Scientist: The target is AP-4-A phosphorylase from unclassified Candidatus Cloacimonadota.

Target sequence: MNCPFCQIPEDKIIGENQHFFAIWDIHPISQGHCLIISKRHVEDFFALTPEEASSLHELAQETRELLAAKYQPKGFNLLMNCGASAGQSVFHFHLHIMPSYGGVMSGLKNIGRSLMQKFSGAL

Starting nanobody, numbered sequentially along the chain: QVQLQESGGGLVQAGGSLRLSCAASGSISSNGRYTWYRQAPGKQREWVATMLRRNRAVYASSVEGRFTLSRDNAKNTVYLQMNSLKPEDTAVYYCNLKQNGDEYWGQGTQVTVSS

Predicted complex (target, then binder):
Amino acid sequence: MNCPFCQIPEDKIIGENQHFFAIWDIHPISQGHCLIISKRHVEDFFALTPEEASSLHELAQETRELLAAKYQPKGFNLLMNCGASAGQSVFHFHLHIMPSYGGVMSGLKNIGRSLMQKFSGAL
Amino acid sequence: QVQLQESGGGLVQAGGSLRLSCAASGSISSNGRYTWYRQAPGKQREWVATMLRRNRAVYASSVEGRFTLSRDNAKNTVYLQMNSLKPEDTAVYYCNLKQNGDEYWGQGTQVTVSS
């Protein structure tokens, strides 16, 4: 097994449509942190077809609604790392959806530190 | 065109159980997303649980461990099994279906939990 996102345990799937599935991140940086992962093995956002991009947006909206209902966050950060220099360590498309509950300054500091820690260790 | 009909509500003593049904009729999509909401008098509508694919669900913290969603695809019906009921569970329960950009609501079924 070379790609961790090609073999996702079915019990982790919290949403799905034609081209994508959603899971809880196993190392969340905020409560309700999710990943939306492409079913097709492609490296990043720029390898998606227009149909896939539309499907991604649809599942992201459904996932946001679920998170809003369950956790009542005040906002969301969406992140797609494209390329190793941008912090990508798994070269299978995934979109991070990270609910935010604090003020802008504290949320940005926490996200930045957590992302650095999360992605710098994936080597 | 879709219609939703809730049933199974009623009066029950605290600690008791009820099973709600949401029967869907019309042009039902296999990718539809079912959600239960509830509304007590004078309060805002509250999310209760959402049916995920593959017989999985996500629940509000106030009902987790006590309520269970399930579905019968042959009957286009979703069930909410409510156990260990408390007076604060008293509300009108509504079934919601979202599919293909459209949203549908049932008329609601009353659940009353007496102490």

Colleague: Every structure here, and every gain, loss or tie, is a computational estimate rather than a measurement.

Scientist: What does the first step, N55R in the binder's CDR2, do?

Colleague: It scores below the starting design. Asn55 has no steady contact with the target, and with arginine the complex cannot be placed reliably, so contacts offer no explanation. Asn55 stays.

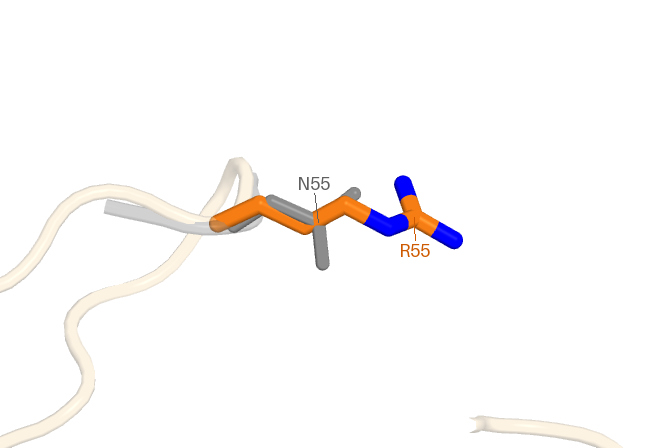
N55R, with no target residue near enough to draw; close-ups show old side chains in gray, new ones in orange and target residues in blue. The close-ups each come from a single predicted structure, whose polar contacts are dashed; only those that persist from model to model count as bonds in the text.

Scientist: What about N31Y and Y34W together, both in CDR1?

Colleague: The modelled interface improves, and both edits are kept. Asn31 had no lasting partner, whereas Tyr31 lies against the target's Glu16, Asn17 and Gln18 and hydrogen-bonds to its Lys39. Neither residue at binder position 34 makes steady contact. Nearby, the binder's Arg53 gains salt bridges while its Arg33, Arg54 and Arg56 each lose a polar contact. Tyrosine's new patch is a plausible cause, but the edits' shares cannot be separated.

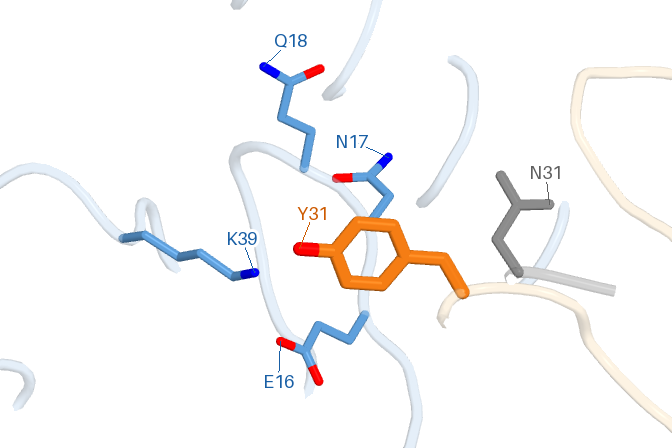
N31Y beside target Glu16, Asn17, Gln18 and Lys39.

Scientist: And Y31L at that same position?

Colleague: That is expected to hurt, so Tyr31 stays. Leucine still rests on target Glu16 and Asn17 but loses Gln18 and the bond to Lys39. This polar patch seems to suit a long ring with a hydroxyl tip better than a shorter hydrocarbon.

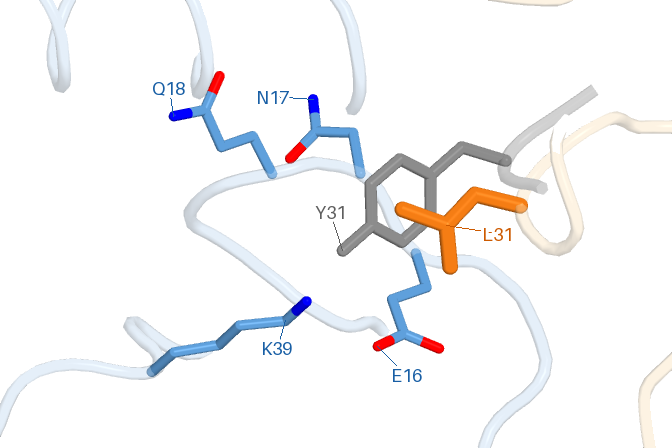
Y31L with target Glu16, Asn17, Gln18 and Lys39.

Scientist: How does R54Y in CDR2 fare?

Colleague: It ranks about level with the best design so far and is not adopted. Arg54 packs against target Glu10 and forms a salt bridge with it. Tyrosine keeps the packing, adds target Ile13 and hydrogen-bonds to Glu16, while the binder's Arg53 also loses its bridge to Glu10. The new contacts may offset the lost charge pairs.

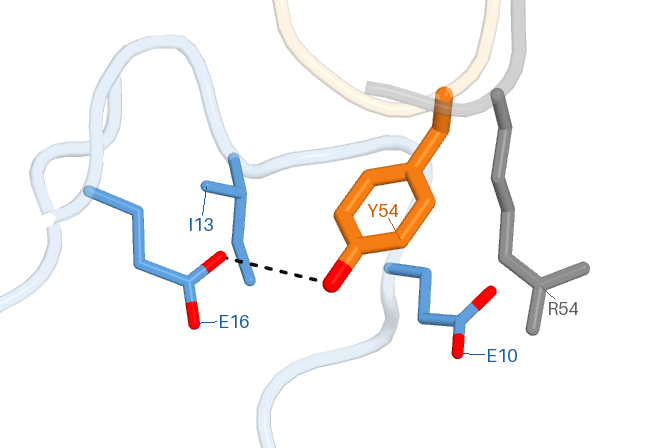
R54Y near target Glu10, Ile13 and Glu16.

Scientist: What happens with T50I, also in CDR2?

Colleague: The modelled interface deteriorates sharply. Thr50 sits against Leu66 on a target helix, and with isoleucine no trustworthy pose emerges. A greasier side chain might seem suited to a leucine, but perhaps there is no room for the added bulk, or the hydroxyl matters. Thr50 is retained.

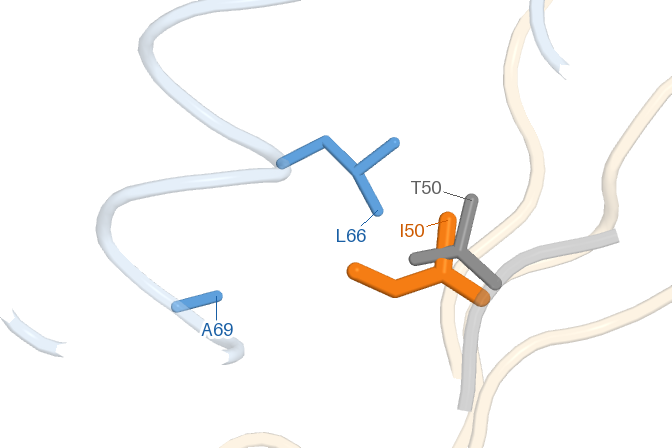
T50I next to target Leu66 and Ala69.

Scientist: And R33G in CDR1?

Colleague: It comes out far behind in the prediction and is dropped. Arg33 forms a salt bridge with Glu62 on that same target helix. Glycine removes the side chain and may loosen the loop, and the binder's placement becomes uncertain, which suggests that Arg33 is an anchor.

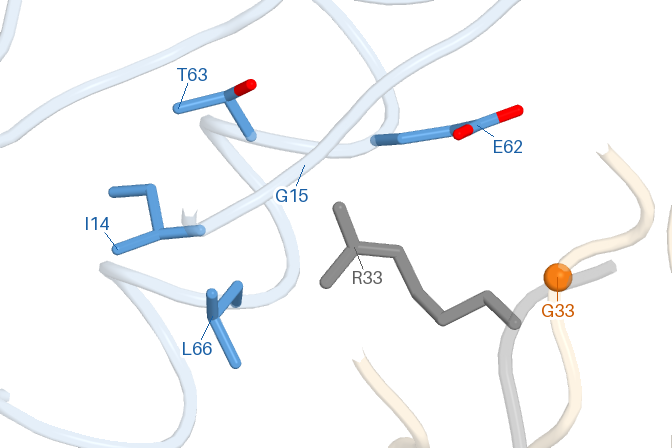
R33G facing target Ile14, Gly15, Glu62, Thr63 and Leu66.

Scientist: What does R53N in CDR2 give?

Colleague: It ranks better and joins the best design so far. Arg53 bridged to target Glu10 and Glu16 and leaned on Ile13. Asn53 instead hydrogen-bonds to the backbone of target Asp11 and Ile13. The binder's Leu52 also gains contact with target Leu66, although Arg33 and Arg54 lose salt bridges. A short amide may let the loop sit more snugly, outweighing the lost charge pairs.

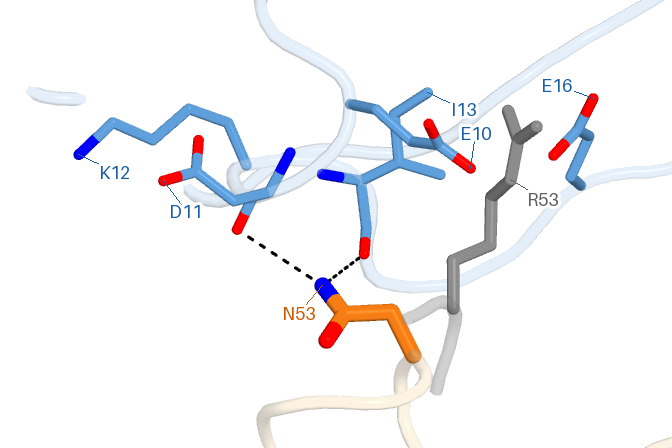
R53N among target Glu10, Asp11, Lys12, Ile13 and Glu16.

Scientist: How about R56W, further along that loop?

Colleague: It scores below the best design so far and is set aside. Arg56 hydrogen-bonds to the backbone of target Asp11, while tryptophan only packs against Asp11 and Ile14. The binder's Asn53 loses its bond to Asp11 too, though Arg54 regains its salt bridge. The bulky ring probably disturbs backbone bonding here.

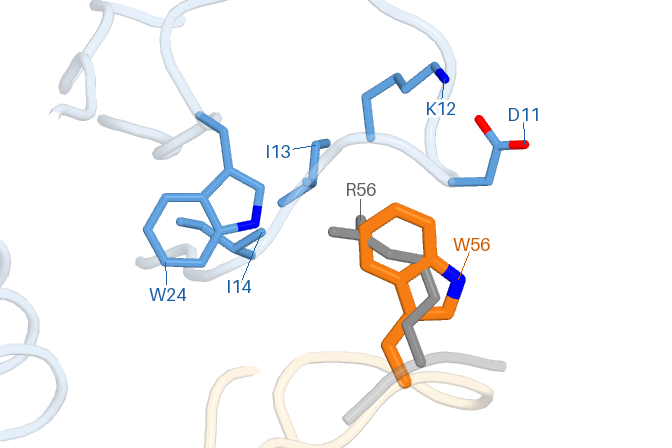
R56W with target Asp11, Lys12, Ile13, Ile14 and Trp24.

Scientist: And R56N?

Colleague: That edit is expected to help, and it carries forward. Asn56 makes the same bond to the target's Asp11 backbone as arginine did, so the contacts alone don't explain the gain. A shorter side chain may give up less flexibility in making it.

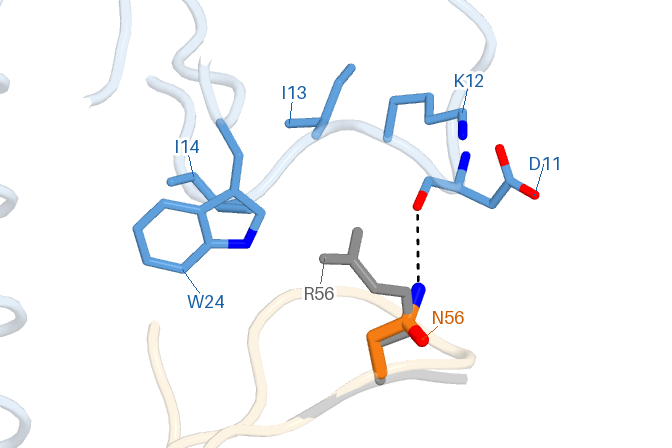
R56N with target Asp11, Lys12, Ile13, Ile14 and Trp24.

Scientist: What if R33Q in CDR1 is paired with L52M in CDR2?

Colleague: The pair ranks far worse, and neither is kept. Arg33 at this stage hydrogen-bonds to the backbone of target Ile14, whereas glutamine only grazes Glu62. Met52 covers target Ile14 and Leu66 just as leucine does, and the binder's Asn53 loses its Asp11 bond. Losing arginine would fit the glycine result, but methionine may contribute.

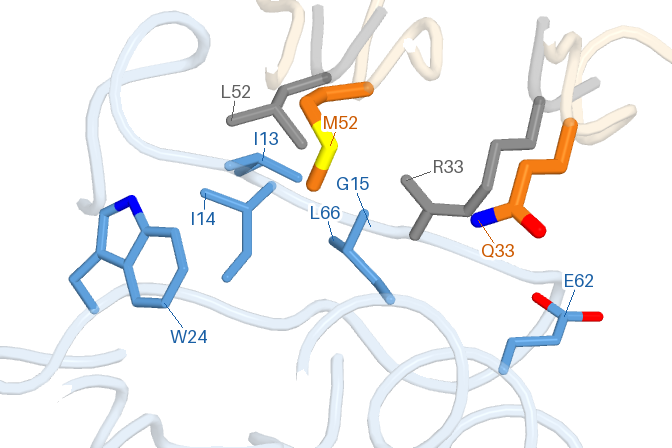
L52M and R33Q near target Ile13, Ile14, Gly15, Trp24, Glu62 and Leu66.

Scientist: What does N56D do?

Colleague: The prediction is essentially unchanged, and Asn56 stays. Aspartate gives up the backbone bond and makes only faint contact with target Asp11. That bond therefore seems dispensable. Since both short residues do well, compact size may matter more here.

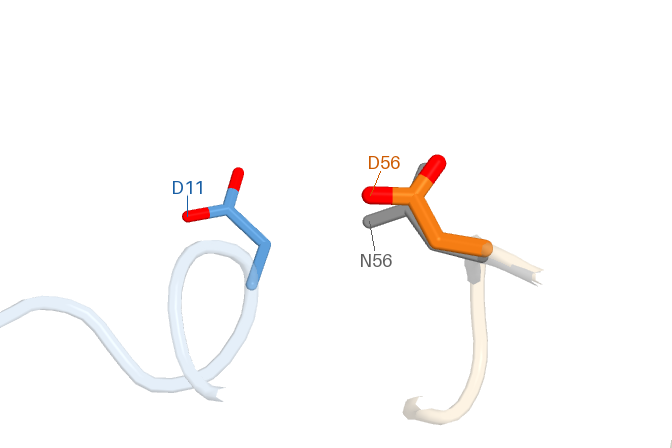
N56D beside target Asp11.

Scientist: And Y31R with R33K, both in CDR1?

Colleague: Together they score far below the best design so far and are discarded. Arg31 holds none of tyrosine's contacts, and Lys33 loses the bond to the target's Ile14 backbone, just brushing Glu62. The binder's Thr50 and Leu52 also come away from target Leu66. Lysine keeps the charge but lacks arginine's broad hydrogen-bonding head, though either edit could drive the loss.

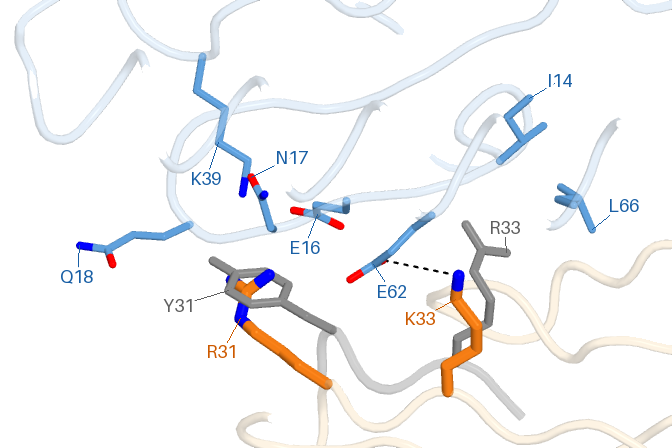
Y31R and R33K with target Ile14, Glu16, Asn17, Gln18, Lys39, Glu62 and Leu66.

Scientist: How does N55R in CDR2 fare alongside D102V in CDR3?

Colleague: This pair comes out ahead in the prediction, and both are kept. Binder position 55 only skims target Asp11 before and after, and position 102 has no steady contact either way, so contacts leave the gain unexplained. The added net positive charge might suit this acidic surface. N55R alone scored lower earlier, but in a different design, so D102V cannot simply take the credit.

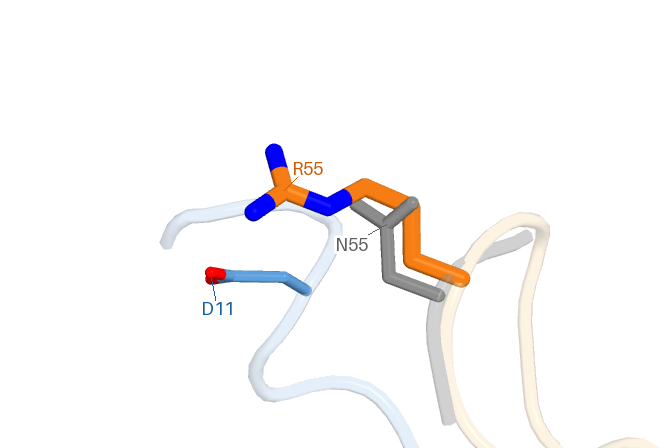
N55R near target Asp11.

Scientist: What about L52Y in CDR2?

Colleague: The modelled interface deteriorates, so Leu52 remains. Leucine spans target Ile14 and Leu66. Tyrosine keeps Ile14 and reaches Gly15 and Glu62, hydrogen-bonding to the latter, but leaves Leu66. Despite some new contacts elsewhere, the binder's Tyr31, Arg33 and Asn53 each lose a hydrogen bond. The larger ring appears to shift the binder away from its earlier fit.

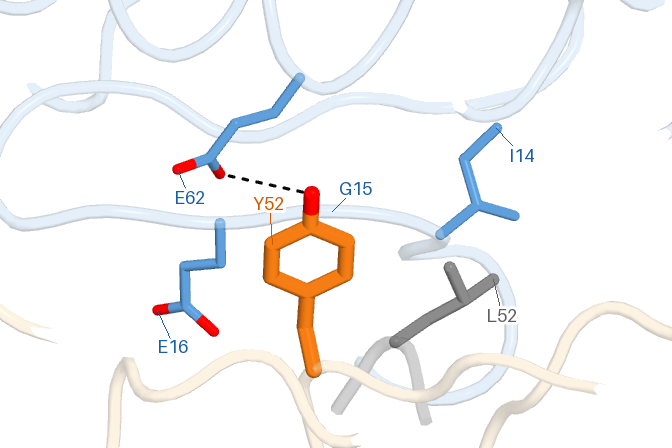
L52Y with target Ile14, Gly15, Glu16 and Glu62, the old binder laid onto the new pose.

Scientist: And R54K, in the same loop?

Colleague: It makes no real difference to the ranking, and Arg54 stays. Lysine reproduces both the packing and the salt bridge with target Glu10, so either long, positive side chain appears to serve.

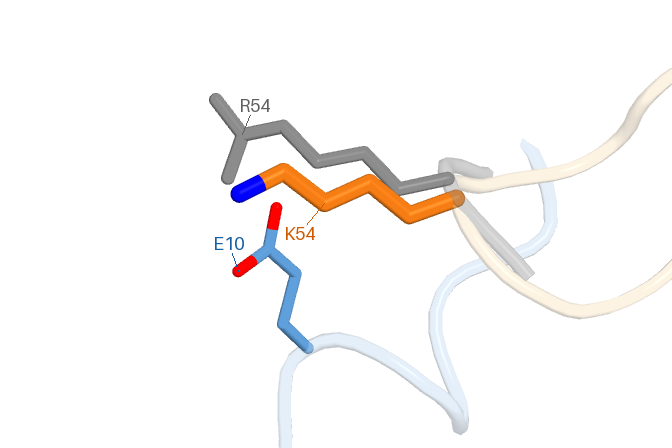
R54K beside target Glu10.

Scientist: What does G32A in CDR1 change?

Colleague: It scores about the same and is not carried forward. Neither glycine nor alanine contacts the target steadily, and the loop seems to tolerate the extra methyl group.

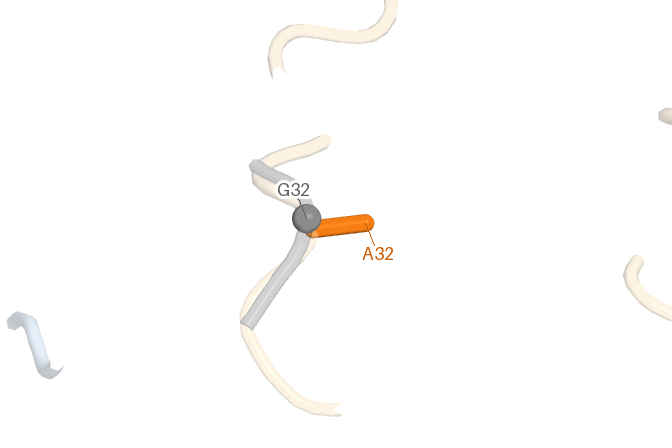
G32A, with no target residue near enough to draw.

Scientist: How does L52Y do together with Y59Q, both in CDR2?

Colleague: They are expected to hurt badly, and neither is kept. Tyr52 again trades target Leu66 for Gly15 and Glu62, while the binder's Arg33 and Asn53 lose bonds to the target backbone. Gln59 preserves Tyr59's backbone hydrogen bond to target Lys70. The drop exceeds that for L52Y alone, so Y59Q seems to add a cost here, although its own contact does not show why.

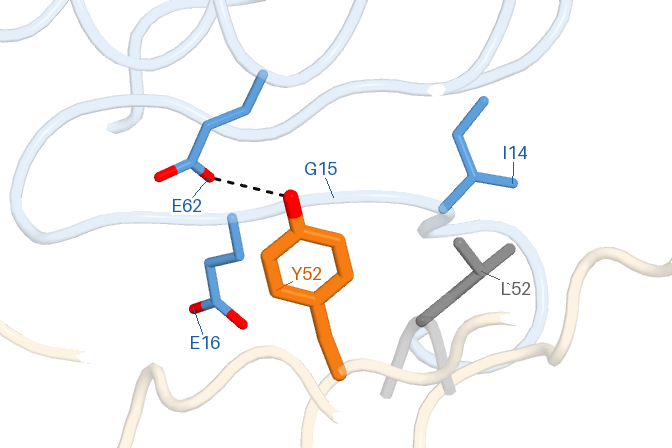
L52Y near target Ile14, Gly15, Glu16 and Glu62, the old binder laid onto the new pose.

Scientist: Which design is best overall?

Colleague: The one carrying N31Y, Y34W, R53N, N55R, R56N and D102V. It ranks far better than the start, with a confidently predicted interface.

Final sequence: QVQLQESGGGLVQAGGSLRLSCAASGSISSYGRWTWYRQAPGKQREWVATMLNRRNAVYASSVEGRFTLSRDNAKNTVYLQMNSLKPEDTAVYYCNLKQNGVEYWGQGTQVTVSS

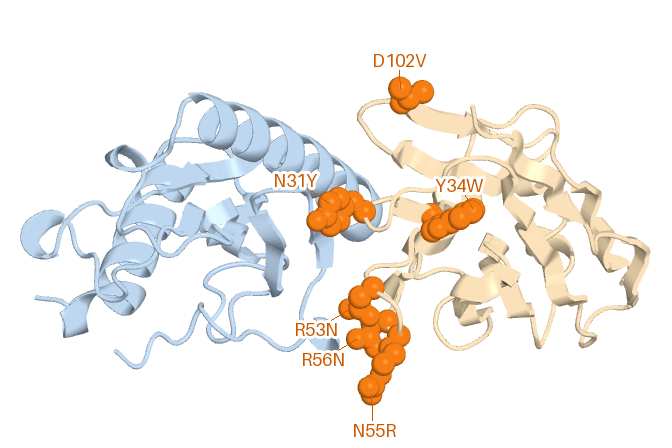
The whole final complex, with the target pale blue, the binder pale orange and side chains that differ from the start as orange spheres.

Scientist: So what does this target want from a binder?

Colleague: In CDR1, the predictions favor tyrosine at 31, covering target Glu16 to Gln18 and bonding to Lys39, and arginine at 33, bonding to the backbone of target Ile14 and Glu62. In CDR2, they favor Thr50 and Leu52 over the target's hydrophobic Leu66 and Ile14, with short polar residues at 53 and 56 beside target Asp11. Binder position 54 accepts arginine, lysine or tyrosine against target Glu10.

Along the target helix, the binder's Trp47 rests on Ala69 and Lys70, its Tyr59 and Glu64 bond to Lys70, and its Lys98 pairs with Glu65. Of these, only Tyr59 is edited, and it is best left alone.

The predictions argue against extra bulk at binder positions 50 and 52, tryptophan at 56, and replacing Tyr31 or Arg33. Although the target surface is acidic, they do not favor arginine everywhere: near its backbone, a compact amide ranks better.